Designing a minibinder against a TusE/DsrC/DsvC family sulfur relay protein

The target is a sulfur relay protein of the TusE/DsrC/DsvC family, from Desulfobulbales.

Target sequence: MAELLCSGKKIMLDKDGFMINFEAWDDSVAEVIAKREGVEHLSKKQKEIIEYLRSYYRKHENFPILGSVCKNIKQRGKCVDLQFTNPEKAWKIAGLPKIDGVHFVSHDGGNHFIMEDYC

Its site has two parts: helices and loops around Tyr56, His60, Ile65 and Lys71, and strands and loops around Val102, His112, Ile114 and Met115. The binder, 90 residues long, meets them with its second and third helices and the loop between.

Starting binder: GEEQRRLTARFKRETREELRRLIREARERIPDPRDRARAIRKLKGMAERAIEALEEGDEDDDPVDMVVDHPNAMFMMRYELRMAVKRANQ

Co-folded model of the target and the binder:
């Protein structure tokens, strides 16, 4: 478990880098997590995806259909893959909690990711 | 295209079948009626959103995206039931 201090706010990440305190997230927290994930600065398109993911999670508490995300925010059909490569990275930067026992696997060299049971 | 329409029809059918299976499982594994009803409502909502996404598909959409999105949607429905069972037994 990691504790980060961001503009006077305590940010708790689990050992895999997923945020624990969902409601503490803001734009500056997102940029800090993005840097940890290898994204130096969040583009406008990346921010649109992340904000949609958070809104969806707040309403449904679920991982959305990725193609639907892109259509709803009017980006290309592979927008999550294009902007983040791995949907898990987008999920982390959005400050969403780990989906316990689940991981994303690519069988086509990083073009598409499928959710699978961890074990 | 025709392939997209075929996949849409197939995936709608599979989603409805998965929902029926998961509702049956919820009835078997969630003893408290209120917890069970809540889980079933959420599963129905998830299936409805999955079907709406298929129906809102553009004929120009890449069929490969549907082939990836559909298994992930089915996985999330199964995951939701798993978590509902876990919560009900705490």
């Amino acid at each position: 478990m990691a504790e980060l201090l961001c503009s006077g706010k305590k940010i708790m990440l689990d050992k895999d880098g997923f945020m624990i305190n969902f409601e503490a997230w803001d734009d500056s927290v997102a940029e800090v997590i993005a840097k940890r994930e290898g994204v130096e600065h969040l583009s406008k398109k990346q921010k649109e995806i992340i904000e949609y993911l958070r809104s969806y999670y707040r309403k449904h508490e679920n991982f959305p259909i990725l193609g639907s995300v892109c259509k709803n925010i009017k980006q290309r059909g592979k927008c999550v893959d294009l902007q983040f490569t791995n949907p898990e990275k987008a999920w982390k930067i959005a400050g969403l909690p780990k989906i316990d026992g689940v991981h994303f696997v690519s069988h086509d060299g990083g073009n598409h990711f499928i959710m699978e049971d961890y074990c | 295209g025709e392939e997209q329409r075929r996949l849409t029809a197939r995936f709608k059918r599979e989603t409805r079948e998965e929902l029926r299976r998961l509702i049956r499982e919820a009835r078997e594994r969630i003893p408290d009626p209120r917890d069970r009803a809540r889980a079933i409502r959420k599963l129905k909502g998830m299936a409805e959103r999955a079907i709406e996404a298929l129906e809102e598909g553009d004929e120009d959409d890449d069929p490969v995206d549907m082939v990836v999105d559909h298994p992930n949607a089915m996985f999330m429905m199964r995951y939701e039931l798993r978590m509902a069972v876990k919560r009900a037994n705490q």

All structures and outcomes here are predictions, and none has been tested by experiment. Each mutant is compared with the parent sequence, meaning the best design so far. The changes are always in the binder.

1. This mutant has lysine in place of Ala53, leucine in place of Asp69 and methionine in place of Tyr79. On the target, Ala53 grazes Ile65 and Ser68, Asp69 touches Ile65 and hydrogen-bonds to the Gly67 backbone, and Tyr79 lies against Ile99 and Val102 while bonding to the Asp100 backbone. The combination is computed to be strongly unfavorable, and no reliable binding mode emerges. Losing two polar anchors may matter, but the changes cannot be separated.

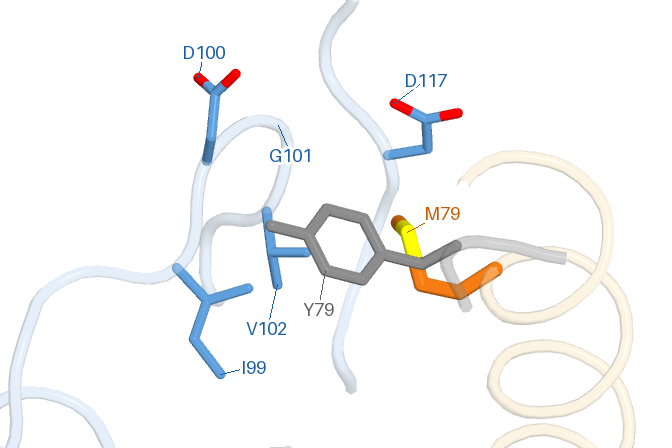
Methionine in place of Tyr79 near target Ile99, Asp100 and Val102, with the old side chain gray, the new one orange and target residues blue. Dashes in these pictures mark polar contacts in a single prediction; some don't hold up in repeat predictions, and the text doesn't count them.

2. The single change is phenylalanine in place of Lys42, which bonds to the backbone of target His60 and forms a salt bridge with Glu61. It is computed to be unfavorable, with the binder's position left uncertain. A phenyl ring can make neither polar interaction, which may be costly in this parent sequence.

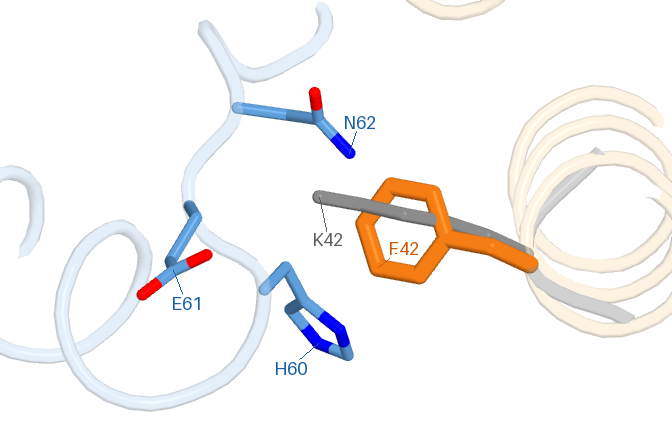
Phenylalanine in place of Lys42, overlaid on the earlier design's pose, with target His60, Glu61 and Asn62.

3. Here we have tyrosine in place of Ala50, isoleucine in place of Asn72 and leucine in place of Ala73. Ala50 brushes target Ile65 and Ala73 rests on it, while Asn72 bonds to the backbone of target Phe113 and Met115. The result is computed to be very unfavorable, and the complex cannot be modelled dependably. Crowding around Ile65 and the lost hydrogen bonds are both plausible causes.

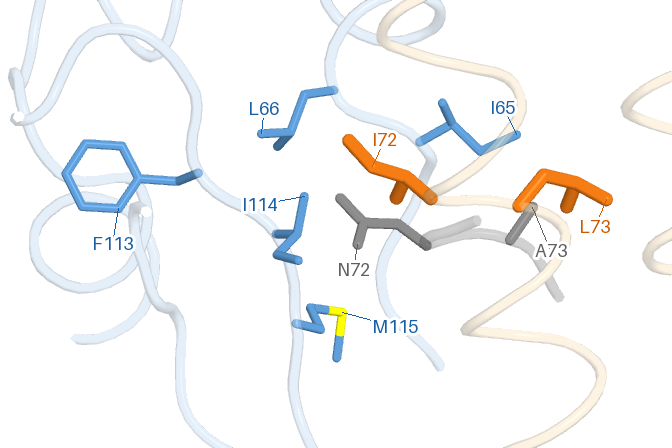
Isoleucine in place of Asn72 and leucine in place of Ala73, with target Ile65, Leu66 and Phe113 to Met115.

4. Next come threonine in place of Asp61, histidine in place of Asn72 and histidine in place of Tyr79. Asp61 pairs with target Lys71, and the other two hold the target backbone as above. Together they are computed to be unfavorable, with no trustworthy placement. The new residues are all polar, but may lack the charge or geometry these contacts need.

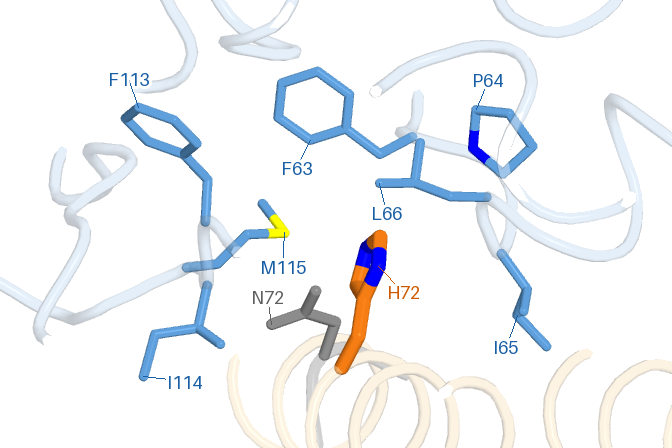
Histidine in place of Asn72, with target Phe63 to Leu66 and Phe113 to Met115.

5. This mutant carries glutamate in place of Asp35, a second-helix residue with no lasting target contact. The change is computed to be neutral. Glutamate keeps the charge and also stays clear of the target, and the parent sequence is retained.

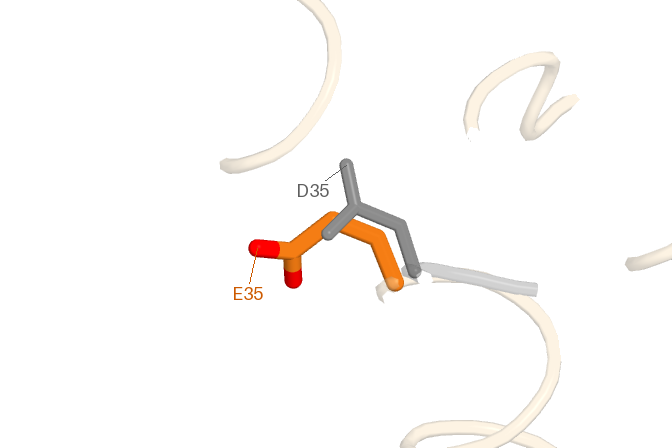
Glutamate in place of Asp35, with no target residue near enough to draw.

6. Now consider tyrosine in place of Asp61, glutamine in place of Asp69 and glutamate in place of Ala73. The old residues meet target Lys71, Gly67 and Ile65, respectively. This set is computed to be highly unfavorable and yields no credible complex. Two interacting carboxylates disappear and another arrives beside a hydrophobic side chain, any of which could hurt.

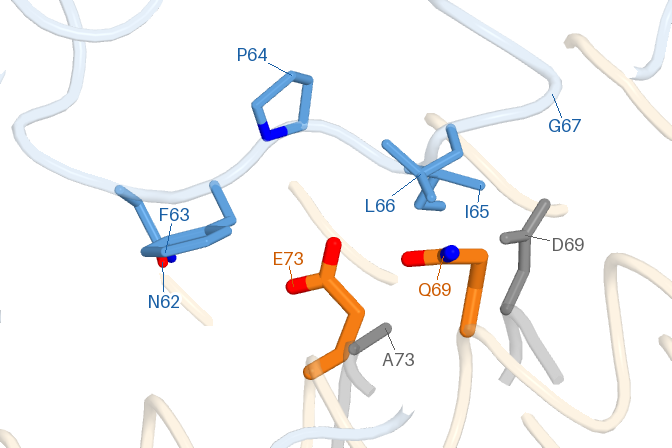
Glutamine in place of Asp69 and glutamate in place of Ala73, with target Asn62 to Gly67.

7. The changes are lysine in place of Arg49, glutamate in place of Asp65 and leucine in place of Lys86. On the target, Arg49 hydrogen-bonds to Tyr56 and His60, Asp65 lies against Lys78, and Lys86 skims Asp100. The mutant is computed to be unfavorable, and its docking is uncertain. The first two changes preserve charge, so shape may count, though the leucine could also be responsible.

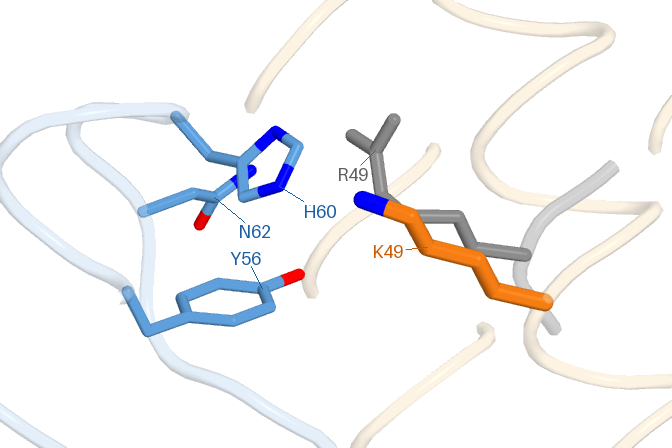
Lysine in place of Arg49, with target Tyr56, His60 and Asn62.

8. Take isoleucine in place of Pro71, which sits in the third helix without a persistent target contact. The change is computed to be strongly favorable, and this mutant becomes the parent sequence. Ile71 reaches target Ile114, although binder Met76 loses touch with target Phe63. The gain probably reflects the new hydrophobic contact, and perhaps a more regular helix beside Asn72, since proline lacks a backbone NH.

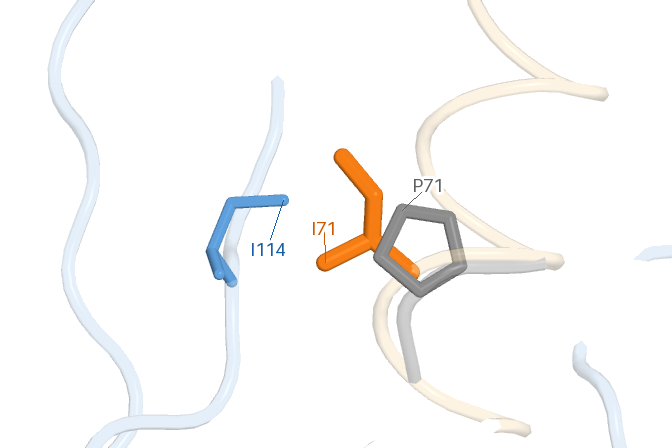
Isoleucine in place of Pro71, with target Ile114.

9. This mutant has arginine in place of Glu2, arginine in place of Lys44 and leucine in place of Asn72. Only Asn72 engages the target, through the backbone of Phe113 and Met115. The trio is computed to be very unfavorable. Leu72 nestles against target Leu66, Ile114 and Met115 but cannot make those hydrogen bonds. Their loss is the likeliest cause, though the change is not isolated.

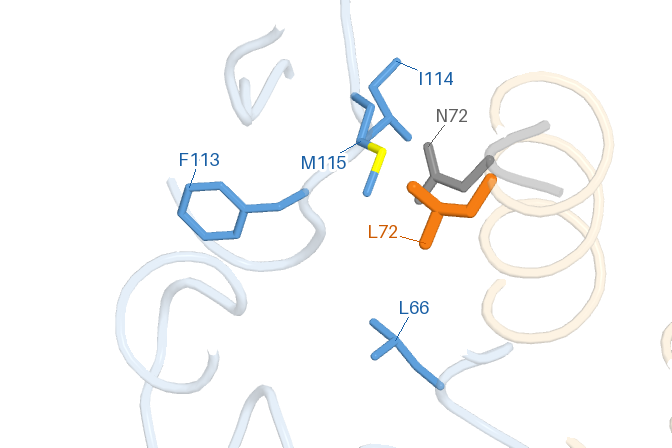
Leucine in place of Asn72, with target Leu66 and Phe113 to Met115.

10. The only change is histidine in place of Asp69, the partner of target Ile65 and the Gly67 backbone. It is computed to be strongly unfavorable. His69 touches target Pro64 and Ile65 but loses the hydrogen bond, and the binder shifts, breaking the links from its Arg49, Asp61 and Asp65 to target Tyr56, Lys71 and Lys78. The aspartate appears to help position the whole interface.

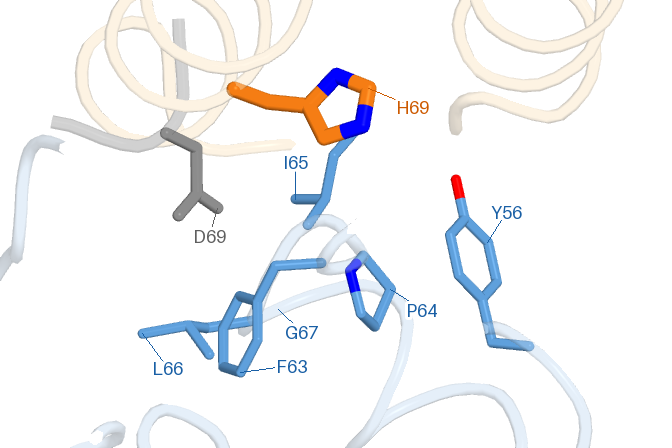
Histidine in place of Asp69, with target Tyr56 and Phe63 to Gly67.

11. Here we have glutamine in place of Arg29, in the first helix and off the interface. The effect is computed to be negligible, so the parent sequence stays. Gln29 is likewise out of contact, and binder Val68 lets go of target Ile114 at no apparent cost.

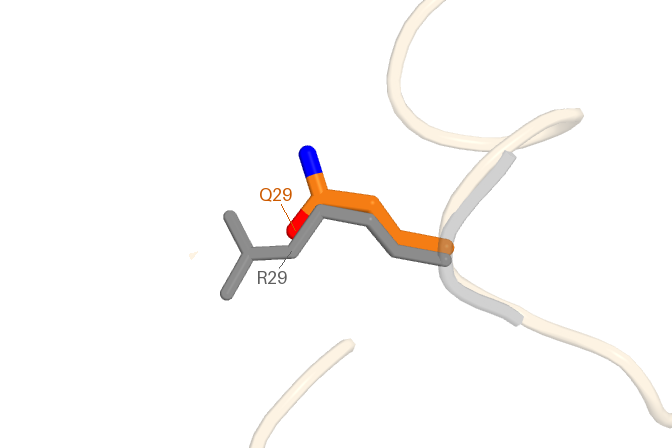
Glutamine in place of Arg29, with no target residue within drawing range.

12. This mutant combines arginine in place of Glu2, phenylalanine in place of Lys42 and alanine in place of Val67. Lys42 now bonds to the backbone of target Glu61, while the other two make no regular target contact. The combination is computed to be favorable, and all three changes enter the parent sequence. Phe42 leans on target Asn62, and binder Met76 regains target Phe63. No single change can be credited. Phenylalanine alone fared worse in mutant 2, so its effect may depend on context: here Ile71 is present and Lys42 has no salt bridge to lose.

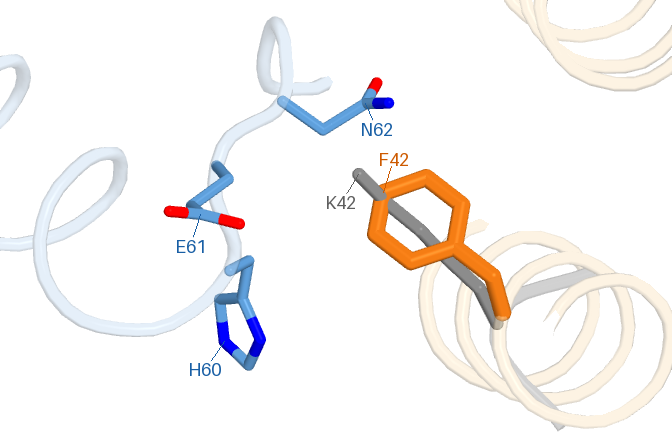
Phenylalanine in place of Lys42, with target His60, Glu61 and Asn62.

13. Consider asparagine in place of Asp69, which still holds target Ile65 and Gly67. Nearly identical in size, the replacement is computed to be highly unfavorable. Asn69 keeps neither contact, and binder Arg49 and Ala53 lose target His60 and Ile65. This suggests that the charged carboxylate, a stronger acceptor for a backbone NH, is what the site needs.

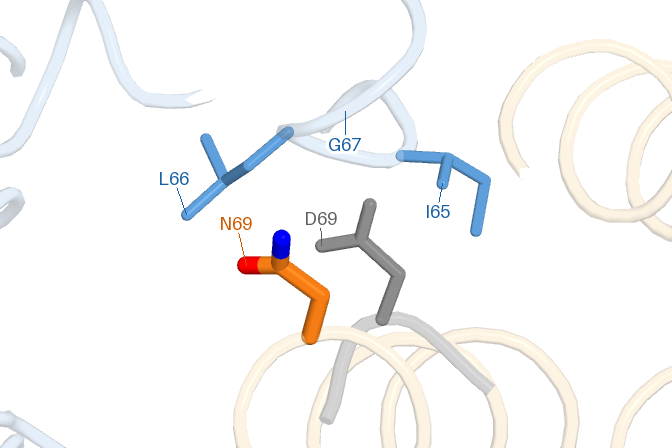
Asparagine in place of Asp69, with target Ile65, Leu66 and Gly67.

14. The change is arginine in place of Ala73, which now only grazes target Ile65. The outcome is computed to be very unfavorable. Arg73 presses against Ile65, but binder Ala53, Asp58 and Asp65 lose target Ile65, Lys71 and Lys78. There seems to be little room here, consistent with the mutants carrying leucine or glutamate.

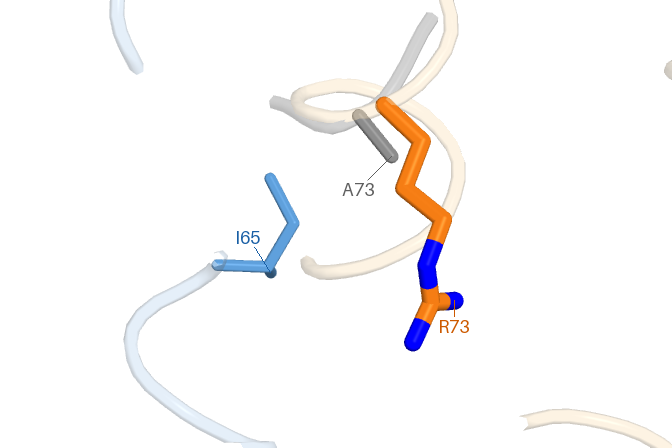
Arginine in place of Ala73, with target Ile65.

15. Next is alanine in place of Val64, which rests on target His112. The mutant is computed to be about as favorable as the parent sequence, which is kept. Ala64 only brushes the histidine, so the fuller contact apparently adds little.

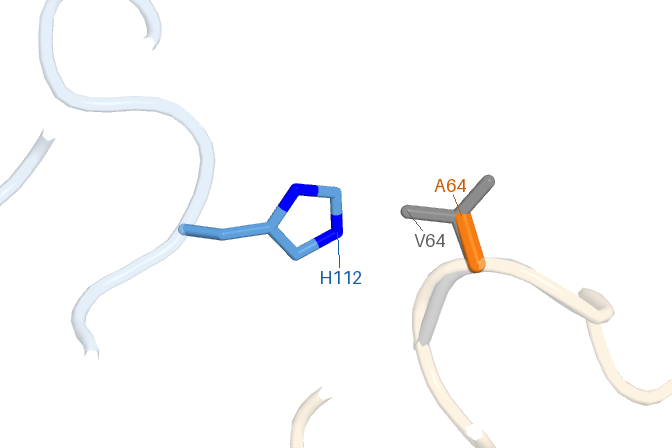
Alanine in place of Val64, with target His112.

16. This mutant has asparagine in place of Met46, serine in place of Glu56 and tryptophan in place of Met76. On the target, Met46 touches Asn62, Glu56 hydrogen-bonds to Ser68, and Met76 lies against Phe63 and Met115. The set is computed to be strongly unfavorable. Asn46 and Trp76 both bond to target Asn62, and Trp76 reaches Ile99, but the Ser68 bond and Phe63 contact vanish, as does the salt bridge from binder Asp58 to target Lys71. The new contacts seem not to repay the losses.

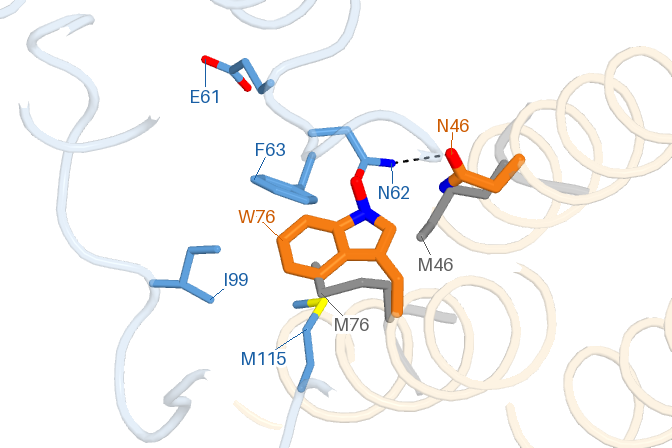
Tryptophan in place of Met76 and asparagine in place of Met46, with target Glu61 to Phe63, Ile99 and Met115.

17. Here we have asparagine in place of Glu56, serine in place of Asp61 and phenylalanine in place of Asp69. These acids engage target Ser68, Lys71 and Gly67, respectively. Replacing them is computed to be very unfavorable, leaving no dependable binding mode. Given mutants 10 and 13, losing Asp69 may be explanation enough.

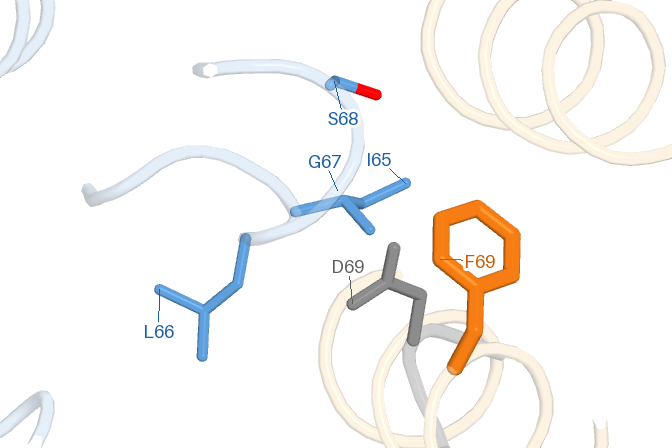
Phenylalanine in place of Asp69, with target Ile65 to Ser68.

The best design is mutant 12, which differs from the start by Arg2, Phe42, Ala67 and Ile71. It is computed to be far more favorable than the start, with a confidently predicted interface.

Final binder: GREQRRLTARFKRETREELRRLIREARERIPDPRDRARAIRFLKGMAERAIEALEEGDEDDDPVDMAVDHINAMFMMRYELRMAVKRANQ

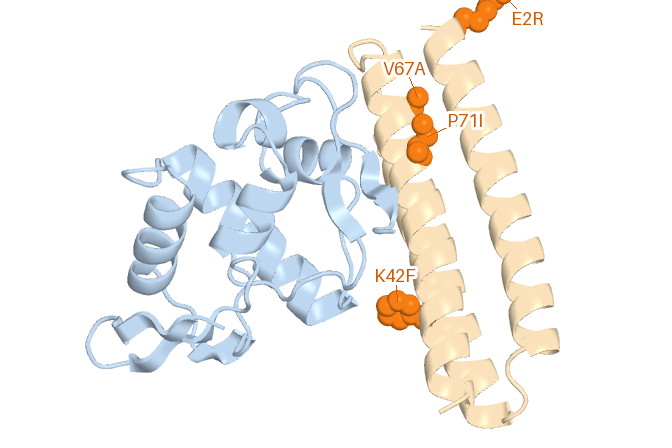
The final complex, with the target pale blue, the binder pale orange and the side chains that differ from the start as orange spheres.

The predictions favor a binder with aspartate at position 69, facing the target's Gly67 backbone, and a small alanine at 73, beside target Ile65. They favor isoleucine over proline at 71, although its contact with target Ile114 is not a steady feature of the final model. Asparagine at 72 also appears important for holding the backbone of target Phe113 and Met115, though it is never changed alone.

The final model also sets binder Phe75, Met76 and Tyr79 on the target's hydrophobic Phe63, Ile99, Val102 and Met115. Around them, binder Arg49 holds target Tyr56 and His60, binder Arg82 pairs with target Asp117, and binder Asp58, Asp61 and Asp65 meet target Lys71 and Lys78. The individual worth of these contacts is untested. Binder positions 29, 35 and 64 tolerate the changes tried, while phenylalanine at 42 depends on context. The predictions argue against bulk at 73, against even a close substitute for Asp69, and against trading hydrogen bonds to the target backbone at 69 and 72 for hydrophobic contact.